The starting design is a 68-residue minibinder aimed at an unannotated protein from Actinomycetes. Its first strand pairs with a target strand through backbone hydrogen bonds, while its second helix lies across the target's sheet.

Target sequence: MHQTSQDLPPQVGVVVAYSGADDETARSVAMHISFADPLYLAREDVPADEVEKERQIVTEITRQEGKPEAQIDKIVEGRLSAFYKQVALLEQDYARDDKQKVSKVLSDAGLKVSGFARFKVGA

Starting binder: MPEELEVSVTALGELLEEVAKEPDRREVKKQLLETLEKYRKDGANLIFLWQDGDGDPHLIIAKRKERR

Co-folded model of the target and the binder:
């Protein structure tokens, strides 16, 4: 005898650990994490070997664009800065207001994020 | 607007059990429970935000009582 029931499992989930009283801002930051998919909390949390892998990738791209060898280091540092803005939550521009960094949104609200996780439910 | 609740760690665990009714949800439950335990020890508040199958957001805030 087969029985059918309604299941409503999560497809994407976010858990955020935080301190501070401004729960509405904390909610907005959790929604930001769901959207922006940061991998690390702070730029200092990005493993050095991952930074060096990214450096090598953007160096090769910069050379393939035909940039002079003397300019490559400066261009690569700028591209690494963009990399940190992409993967580190505290370096990201805030999804609801890209004039602000997430770090400023948190500090203005008296919040500190101690960690987060984002999950996808696999097929 | 997502519904916001103040729940205990125990109540959040019970919610995760409901989400993981099917056997193939066990990994999601394990990851959420491990994440919860990782951060709970510092007295931090926890937000659990998820989207259901229709894309609707849901929110639970688990708050630790201050001082008492």

Binder residues Asn45, Ile47, Leu49 and Gln51 make the strand pairing. The helix covers target Val15, Ala17 and Phe119, and binder Lys63 forms a salt bridge with target Asp23. All structures and binding changes here come from computer prediction, not from the lab. Each variant mutates the running best, which at first is the starting binder.

## Variant 1: Lys21 and Ile47

Alanine in place of Lys21 and methionine in place of Ile47 — predicted call: better. Position 21 has no steady target contact either way. On the pairing strand, Met47 keeps the backbone bond to target Val16 and trades packing against target Val16 and Ala30 for Ala26. Its flexibility may suit that surface, though neither mutation is tested alone. Both carry forward.

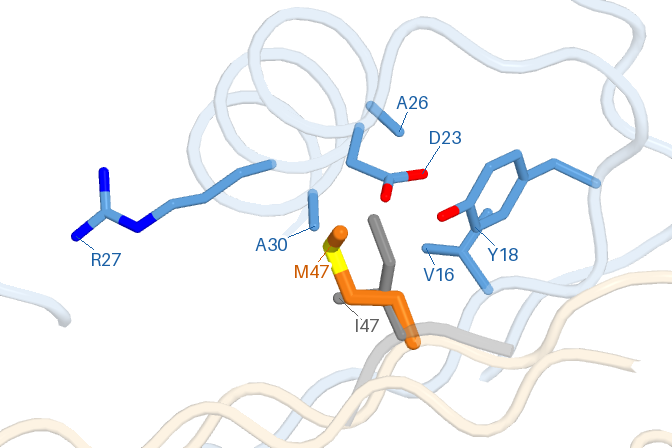
Methionine (new, orange) in place of Ile47 (old, gray), with target residues including Tyr18, Ala26 and Arg27 in blue. Dashes in these pictures mark polar contacts in a single prediction; the text follows the consensus of the predictions, so the two can differ.

## Variant 2: Ile61 and Lys63

The variant with valine in place of Ile61 and arginine in place of Lys63 shows reduced predicted binding and is dropped. Arginine preserves the salt bridge to target Asp23, but the shorter valine only grazes that residue, and the binder shifts position. Lost packing from the second strand may be responsible.

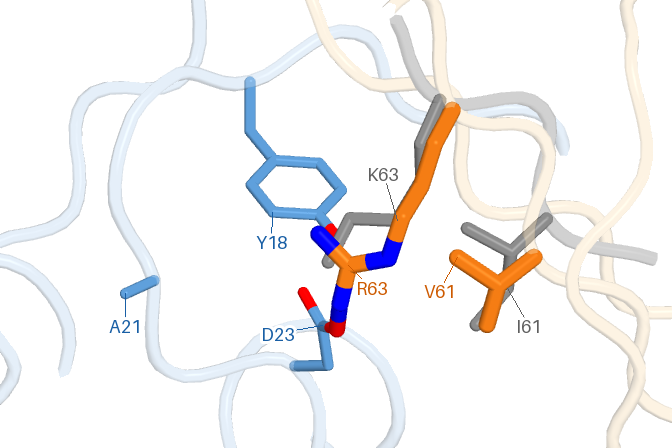
Valine in place of Ile61 and arginine in place of Lys63, near target Tyr18 and Asp23.

## Variant 3: Ala20 and Lys38

The model says valine in place of Ala20 and leucine in place of Lys38 strengthen the interface. Neither old residue has a steady partner. Now Val20 rests on target Phe119, Leu38 meets target Ala17 and Ser114, and binder Ala21 gains a backbone bond to target Lys120. Covering more nonpolar surface plausibly helps, and both mutations stay.

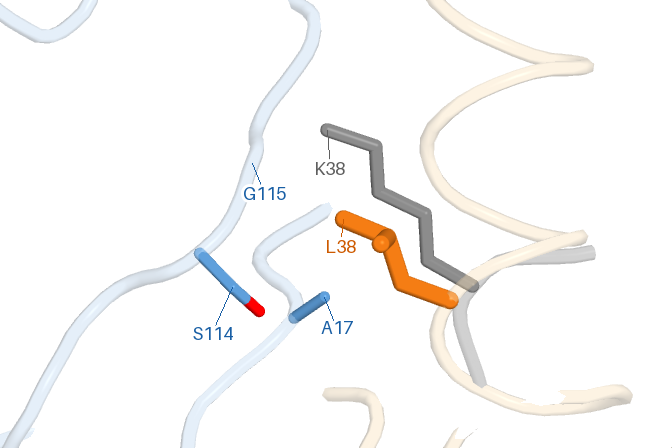
Leucine in place of Lys38, beside target Ala17, Ser114 and Gly115.

## Variant 4: Phe48, Leu49 and Gly55

If methionine in place of Phe48, valine in place of Leu49 and proline in place of Gly55 go ahead, the running best is predicted to remain the far better binder. The variant cannot be placed reliably on the target. Disturbing Leu49's fit against target Leu8, Ala30 and Met31 could matter, as could proline's constraint on the second strand.

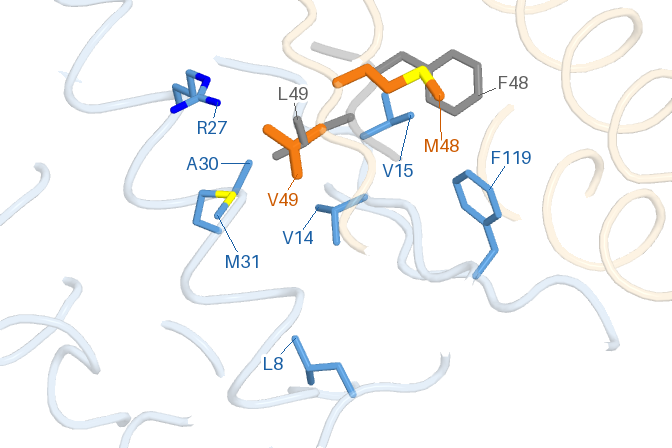
Methionine in place of Phe48 and valine in place of Leu49, with target Ala30, Met31 and Phe119.

## Variant 5: Leu16 and Thr35

Phenylalanine in place of Leu16 and leucine in place of Thr35 — predicted call: better. Position 16 switches from target Phe119 to Val15. Leu35 gives up threonine's hydrogen bond to the target backbone and lies against target Val15, Gly115 and Phe116, suggesting that nonpolar bulk suits this patch. Binder Glu22 also gains contacts with target Phe119 and Lys120. Both mutations are kept.

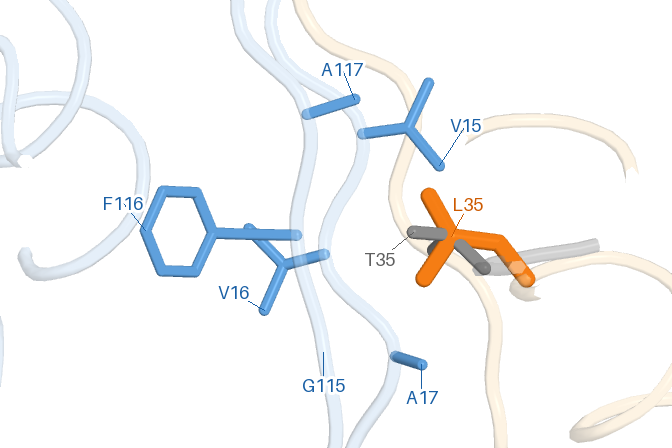
Leucine in place of Thr35, over target Val15, Gly115 and Phe116.

## Variant 6: Val28, Met47 and Phe48

With threonine in place of Val28, phenylalanine in place of Met47 and glutamine in place of Phe48, the variant shows sharply reduced predicted binding and is discarded. No trustworthy bound arrangement emerges. Val28 and Phe48 both cover target Phe119 in the running best, so making them polar may be costly, though the rigid ring at 47 could also contribute.

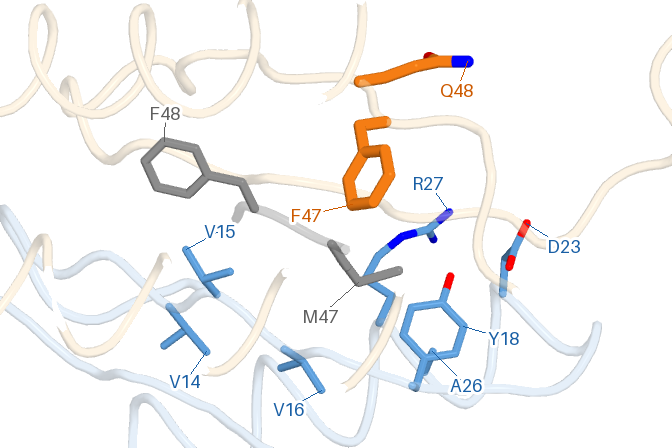
Phenylalanine in place of Met47 and glutamine in place of Phe48, overlaid on the earlier pose near target Val15, Tyr18 and Arg27.

## Variant 7: Pro2 and Lys63

The model says isoleucine in place of Pro2 and arginine in place of Lys63 weaken the interface, so neither is kept. Position 2 has no steady partner, and the salt bridge to target Asp23 survives. Binder Gly53 loses a backbone bond to target Gly122, but contacts at the mutated sites offer no explanation.

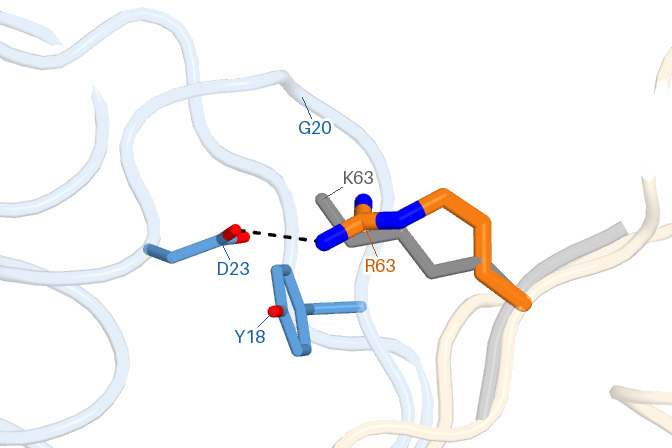
Arginine in place of Lys63, near target Tyr18, Gly20 and Asp23.

## Variant 8: Leu15 and Pro23

With threonine in place of Leu15 and glutamate in place of Pro23, the variant is expected to bind far less well than the running best, which stands. Neither position holds the target directly, yet the binder shifts and its Val19 lets go of target Val121 and Gly122. Threonine, a poorer helix former than leucine, may unsettle the first helix.

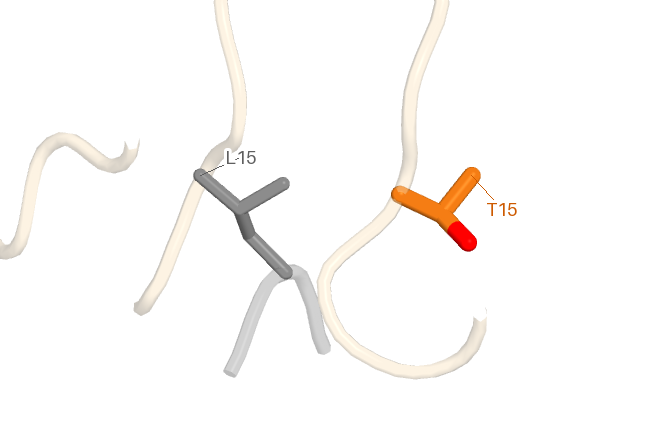
Threonine in place of Leu15, with the old binder overlaid on the new pose and no target residue close enough to draw.

## Variant 9: Met47 and Gly53

Isoleucine in place of Met47 and glutamate in place of Gly53 — predicted call: no real difference. Isoleucine retains the backbone bond to target Val16 and the packing against target Tyr18 and Arg27, suggesting that either side chain serves. Position 53 exchanges a backbone bond to target Gly122 for contact with target Gln11. The running best is unchanged.

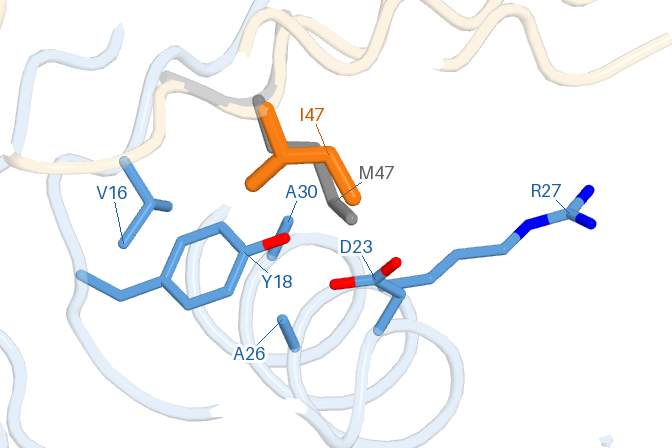
Isoleucine in place of Met47, among target Val16, Tyr18 and Arg27.

## Variant 10: Gln31 and Leu38

The variant with asparagine in place of Gln31 and glutamate in place of Leu38 shows weaker computed binding and is set aside. The shorter Asn31 hardly reaches target Ala117, and Glu38 only brushes target Ala17 and Ser114. Like the original lysine, a charged residue at 38 seems to settle there less well than leucine.

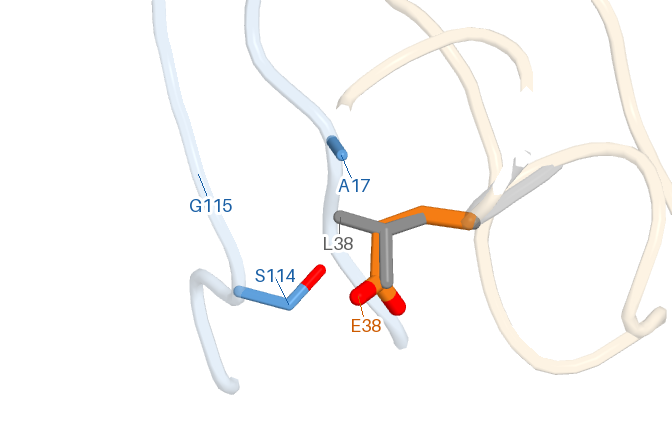
Glutamate in place of Leu38, beside target Ala17 and Ser114.

## Variant 11: Arg26, Leu49 and Trp50

The model says glutamate in place of both Arg26 and Leu49, with tyrosine in place of Trp50, weakens the interface. Glu49 gains a salt bridge to target Arg27 but abandons target Leu8, Ala30 and Met31. Tyr50 loosens the contact with target Val121, while position 26 stays off the interface. The charge pair apparently cannot repay the lost packing, and nothing carries forward.

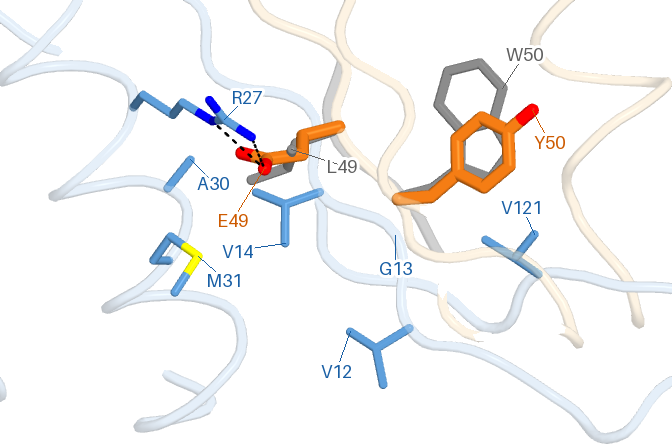
Glutamate in place of Leu49 and tyrosine in place of Trp50, with target Arg27, Met31 and Val121.

## Variant 12: Val28, Gln51 and Lys63

If alanine in place of Val28, threonine in place of Gln51 and arginine in place of Lys63 go ahead, the running best is predicted to be outperformed. Thr51 keeps the strand pairing and adds hydrogen bonds to the backbone of target Pro9 and Gln11. Ala28 still meets target Phe119, and Arg63 still pairs with target Asp23. Threonine's hydroxyl is a plausible cause, though it is not isolated. All three are adopted.

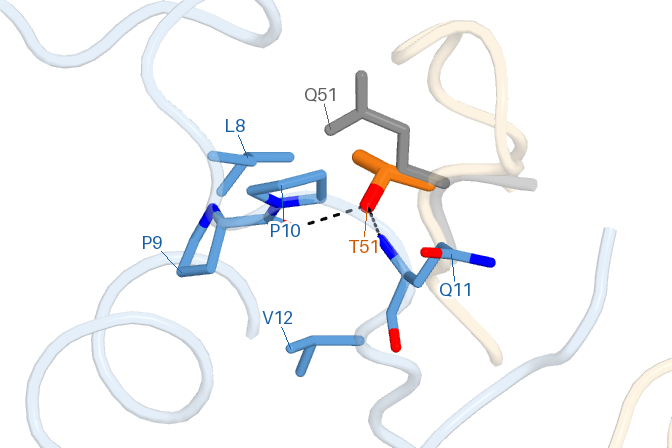
Threonine in place of Gln51, alongside target Leu8, Pro9 and Gln11.

## Variant 13: Pro23 and Phe48

Glutamate in place of Pro23 and methionine in place of Phe48 — predicted call: about the same. Met48 covers target Val15 and Phe119 as the ring does, so a large nonpolar side chain seems sufficient. Glu23 merely skims target Lys120. Neither is retained.

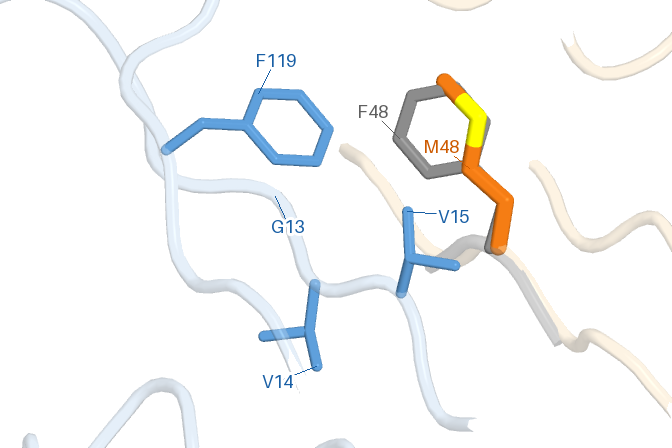
Methionine in place of Phe48, against target Val15 and Phe119.

## Variant 14: Pro2, Pro23 and Arg40

The variant with isoleucine in place of Pro2 and glutamate in place of both Pro23 and Arg40 shows greatly reduced predicted binding and is dropped. Glu23 gains a salt bridge to target Lys120, while Ile2 and Glu40 have no steady partners. Binder Thr51 loses a backbone bond to target Val12, but that also happens in variant 13, so the contacts leave this fall unexplained.

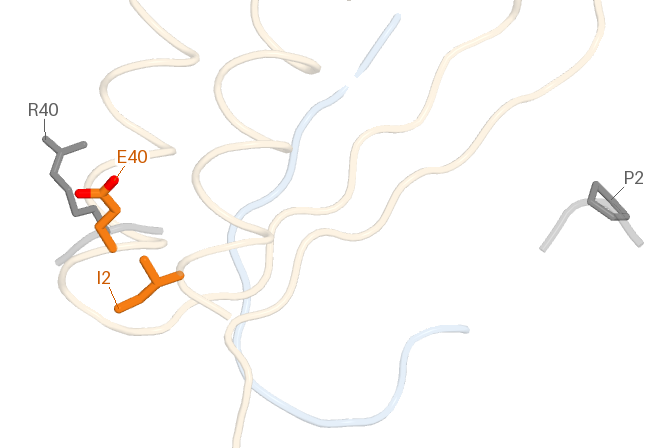
Isoleucine in place of Pro2 and glutamate in place of Arg40, with the old binder overlaid on the new pose and no target residue close enough to draw.

## Variant 15: Glu27 and Gln31

The model says arginine in place of Glu27 and glutamate in place of Gln31 leave the interface about as strong. Glu31 matches glutamine in length and still reaches target Ala117, hinting that reach matters more than charge here. Arg27 makes only glancing contact with target Arg118. The running best stays.

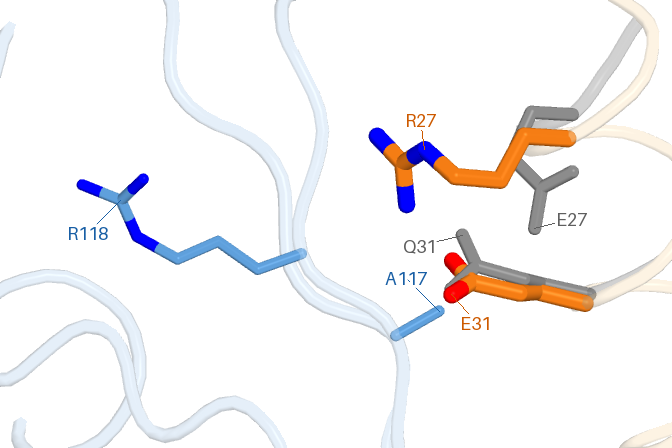
Arginine in place of Glu27 and glutamate in place of Gln31, near target Ala117 and Arg118.

## Variant 16: Leu35, Leu49 and Arg63

Put phenylalanine in place of both Leu35 and Leu49, and alanine in place of Arg63, and the running best remains the better predicted binder by far. Phe35 touches more of the sheet, but binder Leu38 loses target Ala17, Phe49 loses target Leu8, and Ala63 cannot bridge to target Asp23. Any of these losses might contribute.

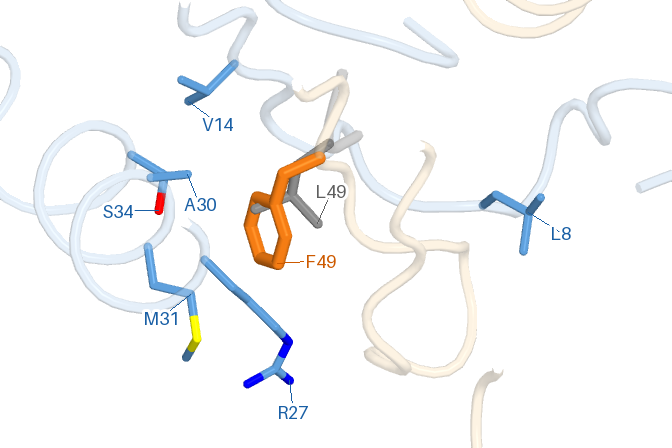
Phenylalanine in place of Leu49, with target Leu8, Ala30 and Met31.

## Variant 17: Phe16, Ala28 and Leu49

Methionine in place of Phe16, glutamate in place of Ala28 and asparagine in place of Leu49 — predicted call: worse. Positions 16 and 28 still touch target Phe119. Asn49 hydrogen-bonds to target Arg27 but surrenders leucine's nonpolar contacts, which again looks like a poor trade. None is kept.

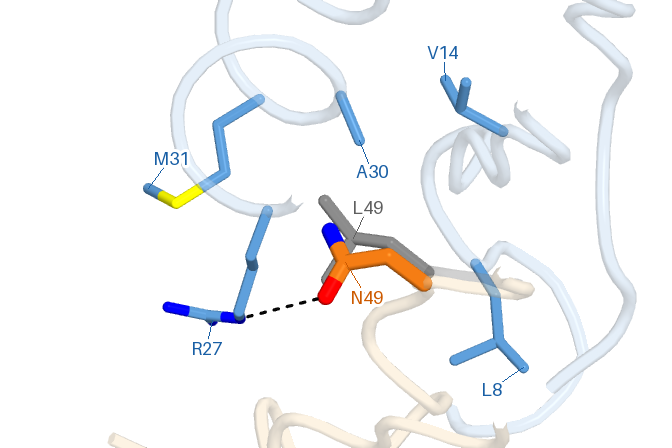
Asparagine in place of Leu49, near target Arg27, Ala30 and Met31.

## Variant 18: Met47, Leu49 and Thr51

With tryptophan in place of Met47, tyrosine in place of Leu49 and isoleucine in place of Thr51, the variant shows much weaker predicted binding and is rejected. The model finds no convincing placement. The two large rings may crowd the target helix around Arg27 and Ala30, and isoleucine lacks threonine's hydrogen-bonding hydroxyl.

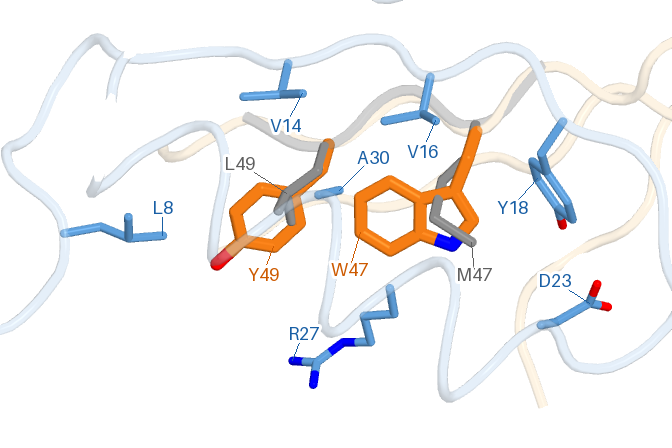
Tryptophan in place of Met47 and tyrosine in place of Leu49, with target Tyr18, Arg27 and Ala30.

## Variant 19: Phe48 and Arg63

The model says alanine in place of Phe48 and glutamine in place of Arg63 severely weaken the interface. Alanine is too small to cover target Val15 and Phe119, and glutamine offers target Asp23 a hydrogen bond instead of a salt bridge. Both losses may matter, and neither mutation is adopted.

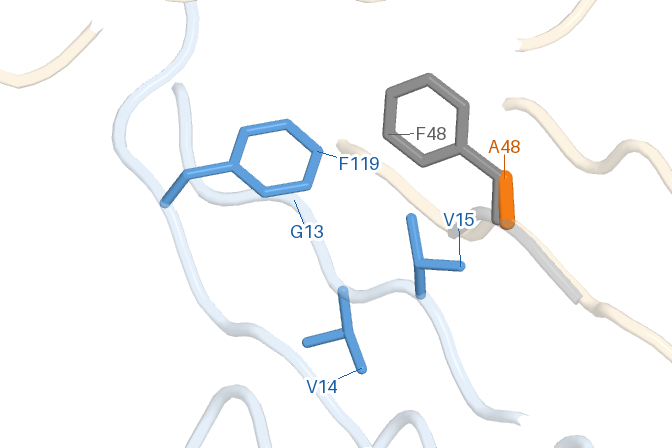
Alanine in place of Phe48, near target Val15 and Phe119.

## What the target wants

The overall best is variant 12, predicted to bind far better than the start. It accumulates Phe16, Val20, Ala21, Ala28, Leu35, Leu38, Met47, Thr51 and Arg63.

Final binder: MPEELEVSVTALGELFEEVVAEPDRREAKKQLLELLELYRKDGANLMFLWTDGDGDPHLIIARRKERR

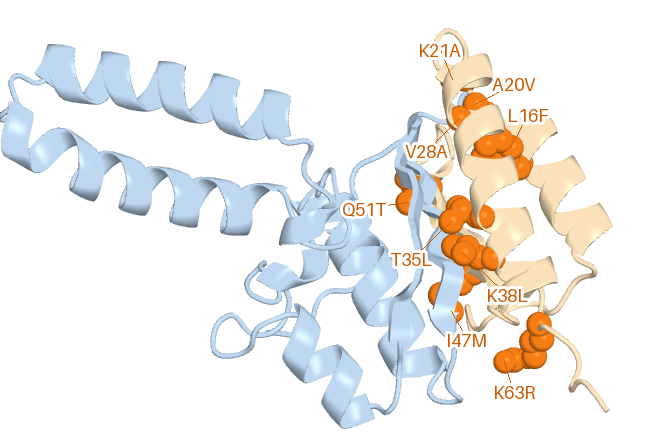
The final complex, with the target pale blue, the binder pale orange and side chains that differ from the start as orange spheres.

The predictions favor a binder strand, positions 45 to 51, paired with the target's backbone and carrying nonpolar side chains on both faces. That means methionine or isoleucine at 47, phenylalanine or methionine at 48, and leucine at 49, followed by threonine at 51 for extra hydrogen bonds. Around that strand, they favor nonpolar residues at binder positions 16, 20, 35 and 38 to cover the target's sheet, a side chain of glutamine's length at 31, and Ile61 plus a positive charge at 63 beside target Asp23.

Because the mutations come in groups, each preference is an inference. The most consistent warning is to leave binder Leu49 alone, since every variant replacing it fares worse, even when it gains a polar bond. The predictions also disfavor designs with aromatic rings at 47, small or polar residues at 48, charge at 38, or a neutral side chain at 63.